Student: The target is an archaeal phosphotyrosine protein phosphatase I domain-containing protein.

Target sequence: MNFPYKSVLVVCSVNVARSCMAEGFLRDCFSKNNLKIDVKSGGIASNARDGCLISIDAQDVMKEIGIELSDTSESIDLKKEEHRKLIKEADLILTLTEKHKEDILKFEEINNKSVFTIKEFAGENGDIEDPSMKGIEGFRLIRDEIKDCLMKGLQNSLGII

Starting binder sequence: PPLSRREVRRLAFKYQVAAMFVSDDDPDLVELRAAFRKFRESTDPAEKDRYLREYLAIALRIWRRVAAQ

Tutor: All structures and binding effects here are computed, not measured.

Student: The first trial is R6Y, in binder helix 1, where arginine packs against target I56 and forms a salt bridge with D60. Does it weaken or strengthen predicted binding?

Tutor: It weakens it. The tyrosine finds no steady contact and the binder shifts, probably because a neutral ring cannot replace the charge pairing.

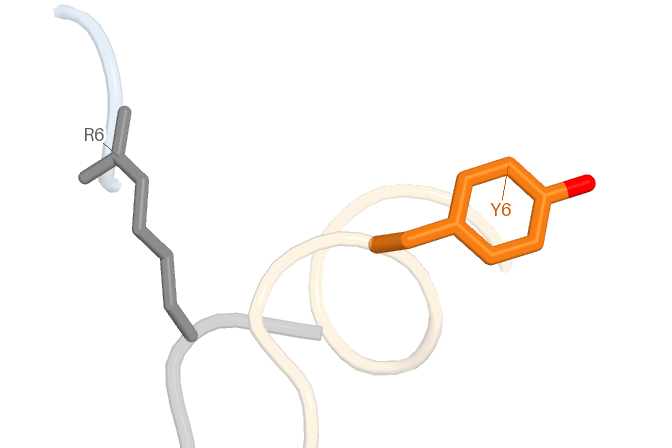
R6Y with the old binder overlaid on the new pose, old side chain gray and new orange; target residues, otherwise blue, are too distant to appear. The close-ups each come from a single predicted structure, whose polar contacts are dashed; only those that persist from model to model count as bonds in the text.

Student: Next door, binder R5 pairs with target D71. What does R5D do?

Tutor: It weakens predicted binding. The aspartate makes no lasting contact, and binder R9 loses its own bridge to D71. Repulsion between the two acids is a likely cause.

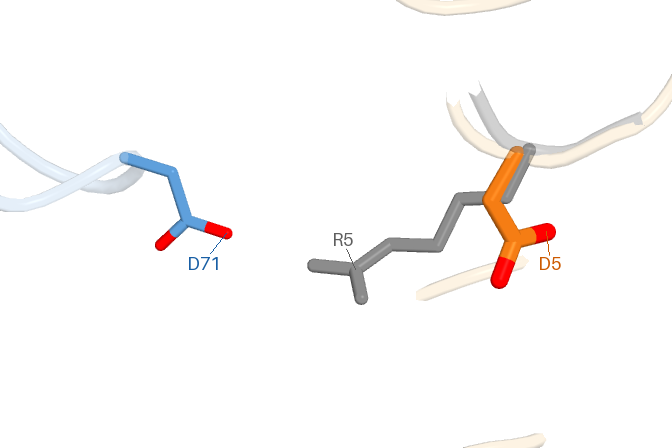
R5D with target D71.

Student: Binder R9 touches target L53, hydrogen-bonds to Q59 and the I54 backbone, and bridges to D71. Is R9Y expected to outperform the starting design?

Tutor: Yes, and it becomes the working design. Tyrosine keeps both hydrogen bonds and packs against target L53, I56 and D71. Its broad ring seems to repay the lost salt bridge.

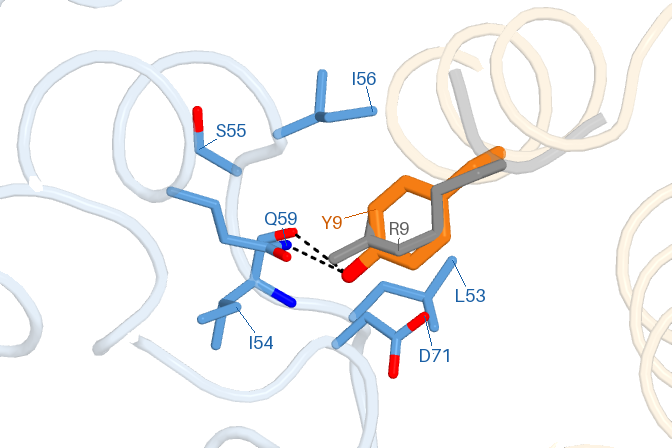
R9Y with target L53, I54, I56, Q59 and D71.

Student: Late in helix 1, binder M20 rests on target V14 and N47, its backbone bonded to R49. Does M20F weaken or strengthen modelled binding?

Tutor: It strengthens it, so it is carried forward. The backbone bond goes, but the ring packs against target R49 and C52 as well as V14 and N47, probably filling the space between these loops better.

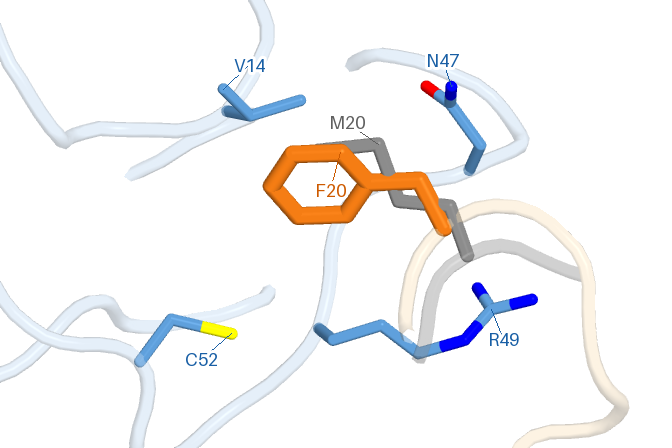
M20F with target V14, N47, R49 and C52.

Student: Binder loop residue V22 bonds to target R49 through its backbone. In helix 2, F36 touches target L53, T72 and E74, while R40 touches T72 and pairs with E74. What do V22E, F36L and R40K do together?

Tutor: Predicted binding falls sharply. E22 and K40 keep the old contacts, while L36 trades target T72 for G51. Binder R10, F20 and L29 each lose some packing, but no single substitution can be blamed.

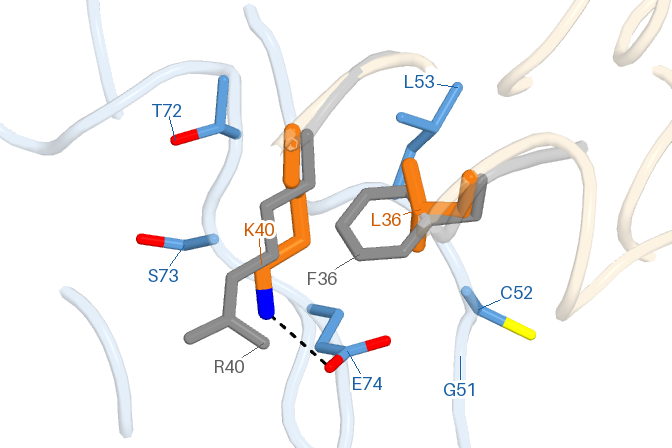
F36L and R40K with target G51, L53, T72 and E74.

Student: R40I alone replaces that partner of target T72 and E74. Is it predicted to beat the working design?

Tutor: No, it underperforms. Isoleucine still touches T72 but cannot pair with E74, and binder F36 and F39 lose contacts nearby. The salt bridge may help hold helix 2 against this loop.

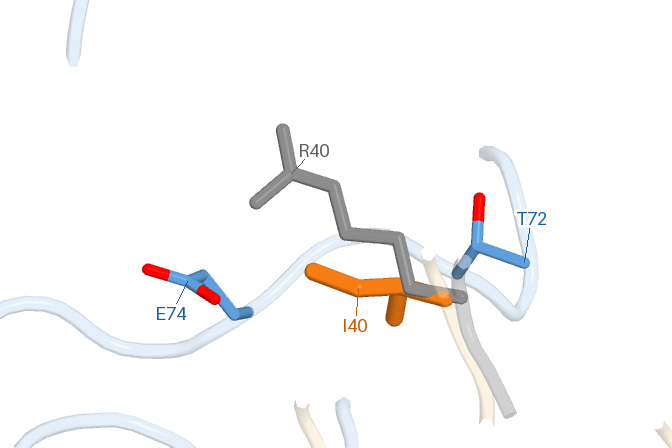
R40I with target T72 and E74.

Student: Binder D24, in the loop, pairs with target K80 near the like-charged D77. F39 lies against target D71 and T72, and Y55, in helix 3, against L53. Do D24S, F39Y and Y55F weaken or strengthen binding?

Tutor: They greatly weaken it in the prediction. Y39 adds a hydrogen bond to target D71 and F55 stays on L53, but S24 gives up K80 and touches R49. The lost bridge may matter, though it isn't isolated.

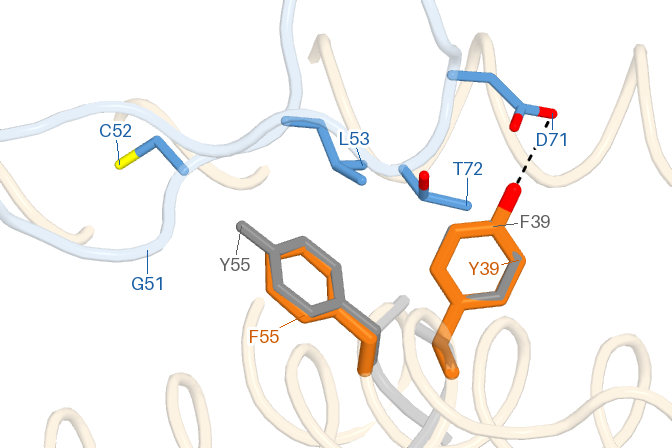
F39Y and Y55F with target L53, D71 and T72.

Student: Binder Y9 packs on target L53, I56 and D71 and bonds to I54 and Q59. What does returning to arginine, Y9R, do?

Tutor: It weakens predicted binding considerably, even though arginine keeps both hydrogen bonds and restores the D71 bridge. This suggests that the ring's shape counts for more here than charge.

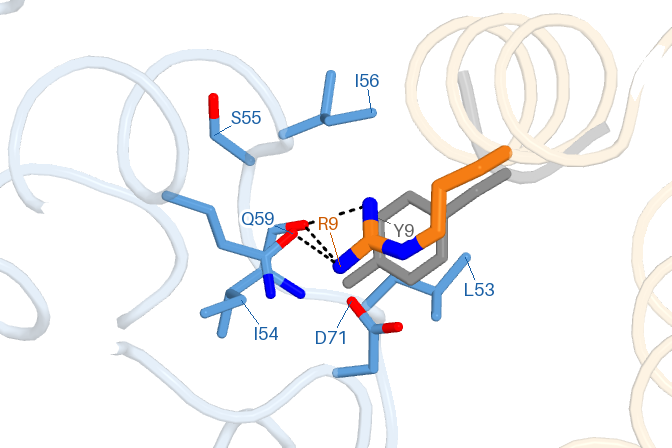
Y9R with target L53, I54, I56, Q59 and D71.

Student: Binder F20 covers target V14, N47, R49 and C52, D24 pairs with K80, and L52 in helix 3 touches L53. Should F20M, D24S and L52F outperform the working design?

Tutor: No, they are predicted to do far worse. M20 reaches only target V14 and N47, S24 touches R49, and F52 stays on L53. Binder D25 takes over the K80 bridge. Losing the ring at 20 plausibly contributes, given the earlier gain from M20F.

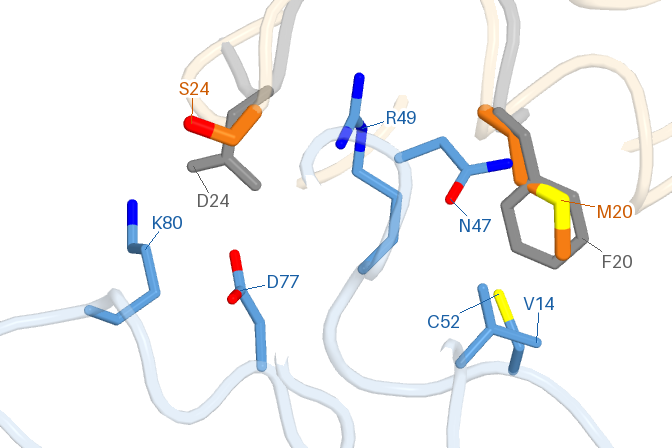
F20M and D24S with target V14, N47, R49, C52 and K80.

Student: Midway along helix 1, binder Q16 packs against target C52 and L53 and bonds to the L53 backbone. Does Q16Y weaken or strengthen predicted binding?

Tutor: It weakens it drastically. The binder cannot be placed reliably, so there are no contacts to interpret. The ring may simply be too large for this spot.

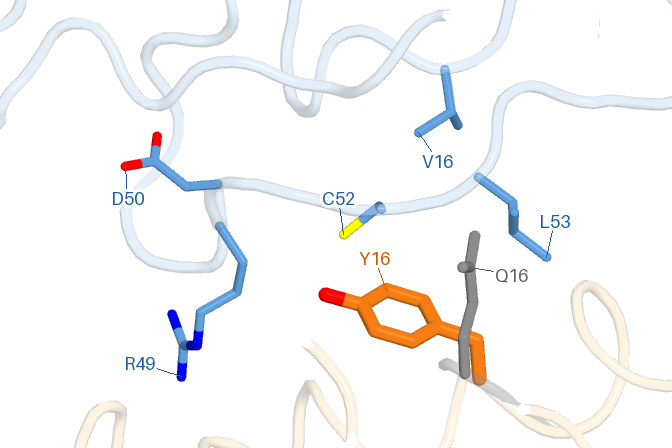
Q16Y with target V16, R49, D50, C52 and L53.

Student: And what does Q16T do at that same spot beside target C52 and L53?

Tutor: Nothing notable; predicted binding holds steady, and the working design keeps glutamine. Threonine touches only C52, while helix 2 gains contacts with target G51, C52 and T72. The L53 hydrogen bond appears dispensable when the replacement is small.

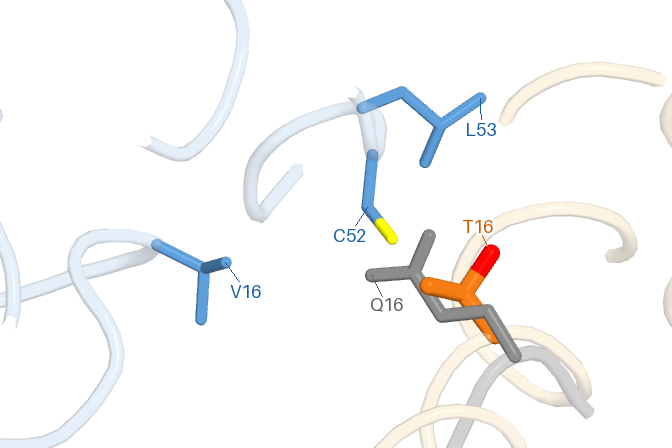
Q16T with target V16, C52 and L53.

Student: Binder F13 lies over target V16, L53, I54 and S55, F36 touches L53, T72 and E74, and L60 in helix 3 has no steady target contact. Are F13Y, F36M and L60F expected to outperform the working design?

Tutor: Yes, and all three are kept. Y13 retains the same partners, M36 adds target G51, and F60 stays off the interface. Flexible methionine may fit the loops better, but the credit belongs to the set.

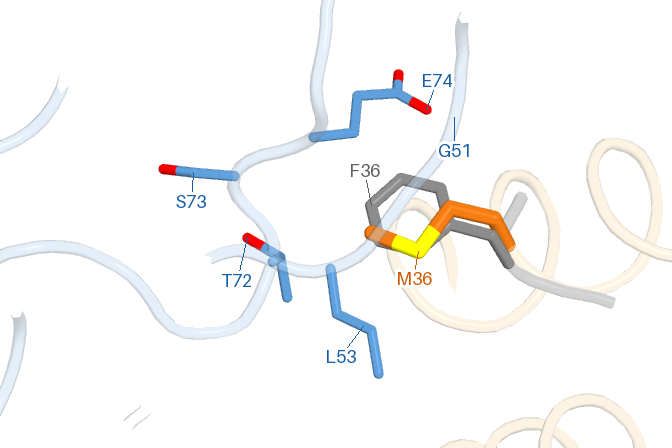
F36M with target G51, L53, T72 and E74.

Student: Does Y9M weaken or strengthen binding, given the tyrosine's packing and its hydrogen bonds to target I54 and Q59?

Tutor: The prediction is weaker binding. Methionine touches target I56 and D71 but loses L53 and both hydrogen bonds. Hydrophobic character alone seems insufficient here.

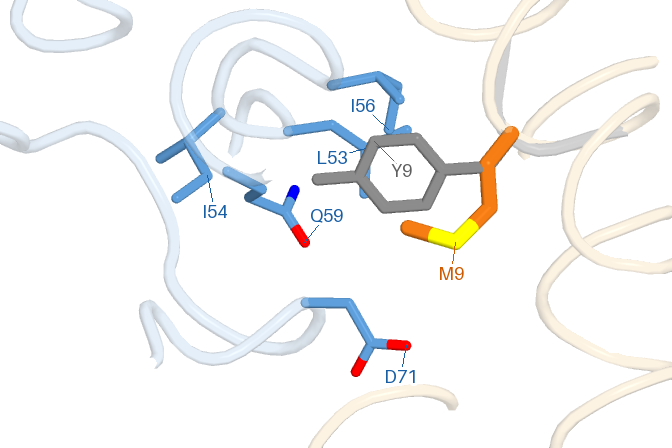
Y9M with target L53, I54, I56, Q59 and D71.

Student: Binder A19, in helix 1, only grazes target R49 and C52. What does A19L do?

Tutor: It lowers predicted binding. L19 gains a backbone bond to R49, but binder F20 loses R49 and C52. The larger side chain probably crowds its neighbor out of position.

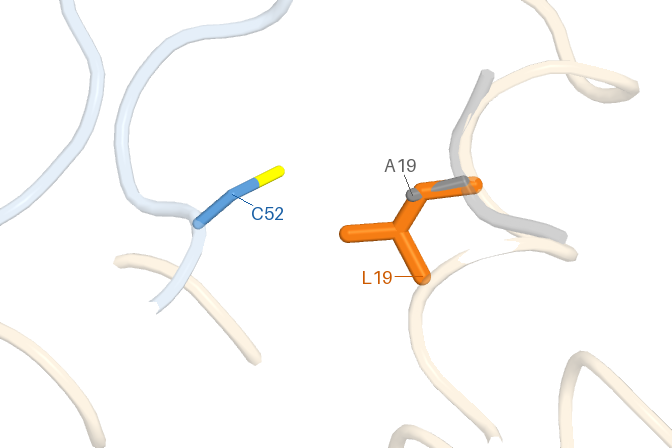
A19L with target C52.

Student: F20D replaces the ring lying on target V14, N47, R49 and C52. Is it predicted to outperform the working design?

Tutor: No, it falls far short. Aspartate touches only N47 and forms no bridge with R49. A short, charged side chain likely leaves this patch poorly covered.

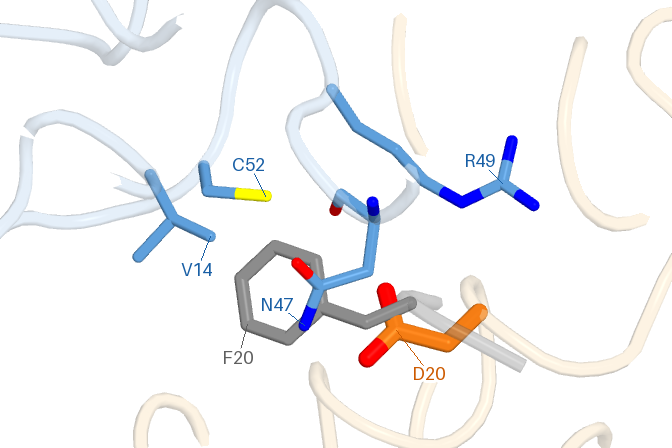
F20D with target V14, N47, R49 and C52.

Student: Binder R6 and R10 both touch target I56, pairing with D60 and D57 respectively, and V22's backbone bonds to R49. Do R6K, R10M and V22A weaken or strengthen predicted binding?

Tutor: They weaken it. K6 and A22 preserve their contacts, while M10 keeps I56 but loses D57. Binder D24 also switches from target K80 to R49. The missing positive charge is a plausible cause, though it isn't tested alone.

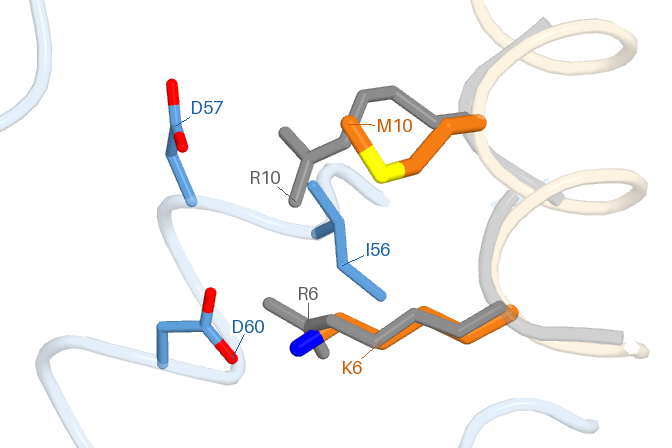
R6K and R10M with target I56, D57 and D60.

Student: Which design is best overall?

Tutor: The one carrying R9Y, F13Y, M20F, F36M and L60F. It is predicted to bind far better than the start, with a confidently modelled interface.

Final sequence: PPLSRREVYRLAYKYQVAAFFVSDDDPDLVELRAAMRKFRESTDPAEKDRYLREYLAIAFRIWRRVAAQ

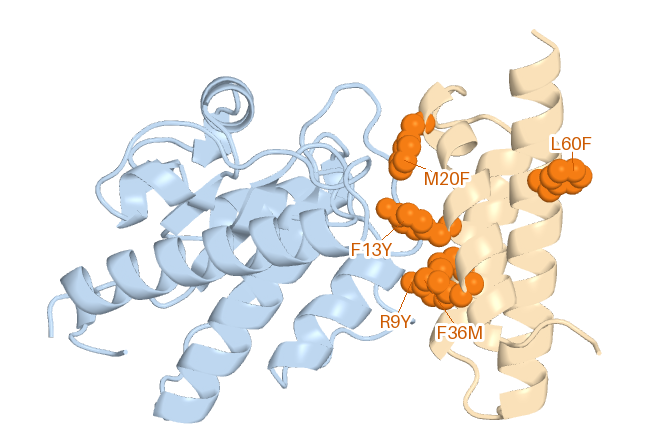
The final complex, target pale blue and binder pale orange, with side chains that differ from the start as orange spheres.

Student: What does this target want from a binder?

Tutor: The predictions favor aromatic rings along helix 1: tyrosine at 9, which both packs and hydrogen-bonds around target L53 to Q59, and phenylalanine at 20, covering V14, N47, R49 and C52. Binder Y13 and M36 also flank target L53, though their individual benefits are unknown.

Around this core, the predictions favor positive side chains facing the target's acids: binder R5 near D71, R6 at D60, R40 at E74 and, less certainly, R10 at D57. They argue against bulk at binder positions 16 and 19, acids at 5 and 20, and giving up either ring at 9 or 20, even for a salt bridge.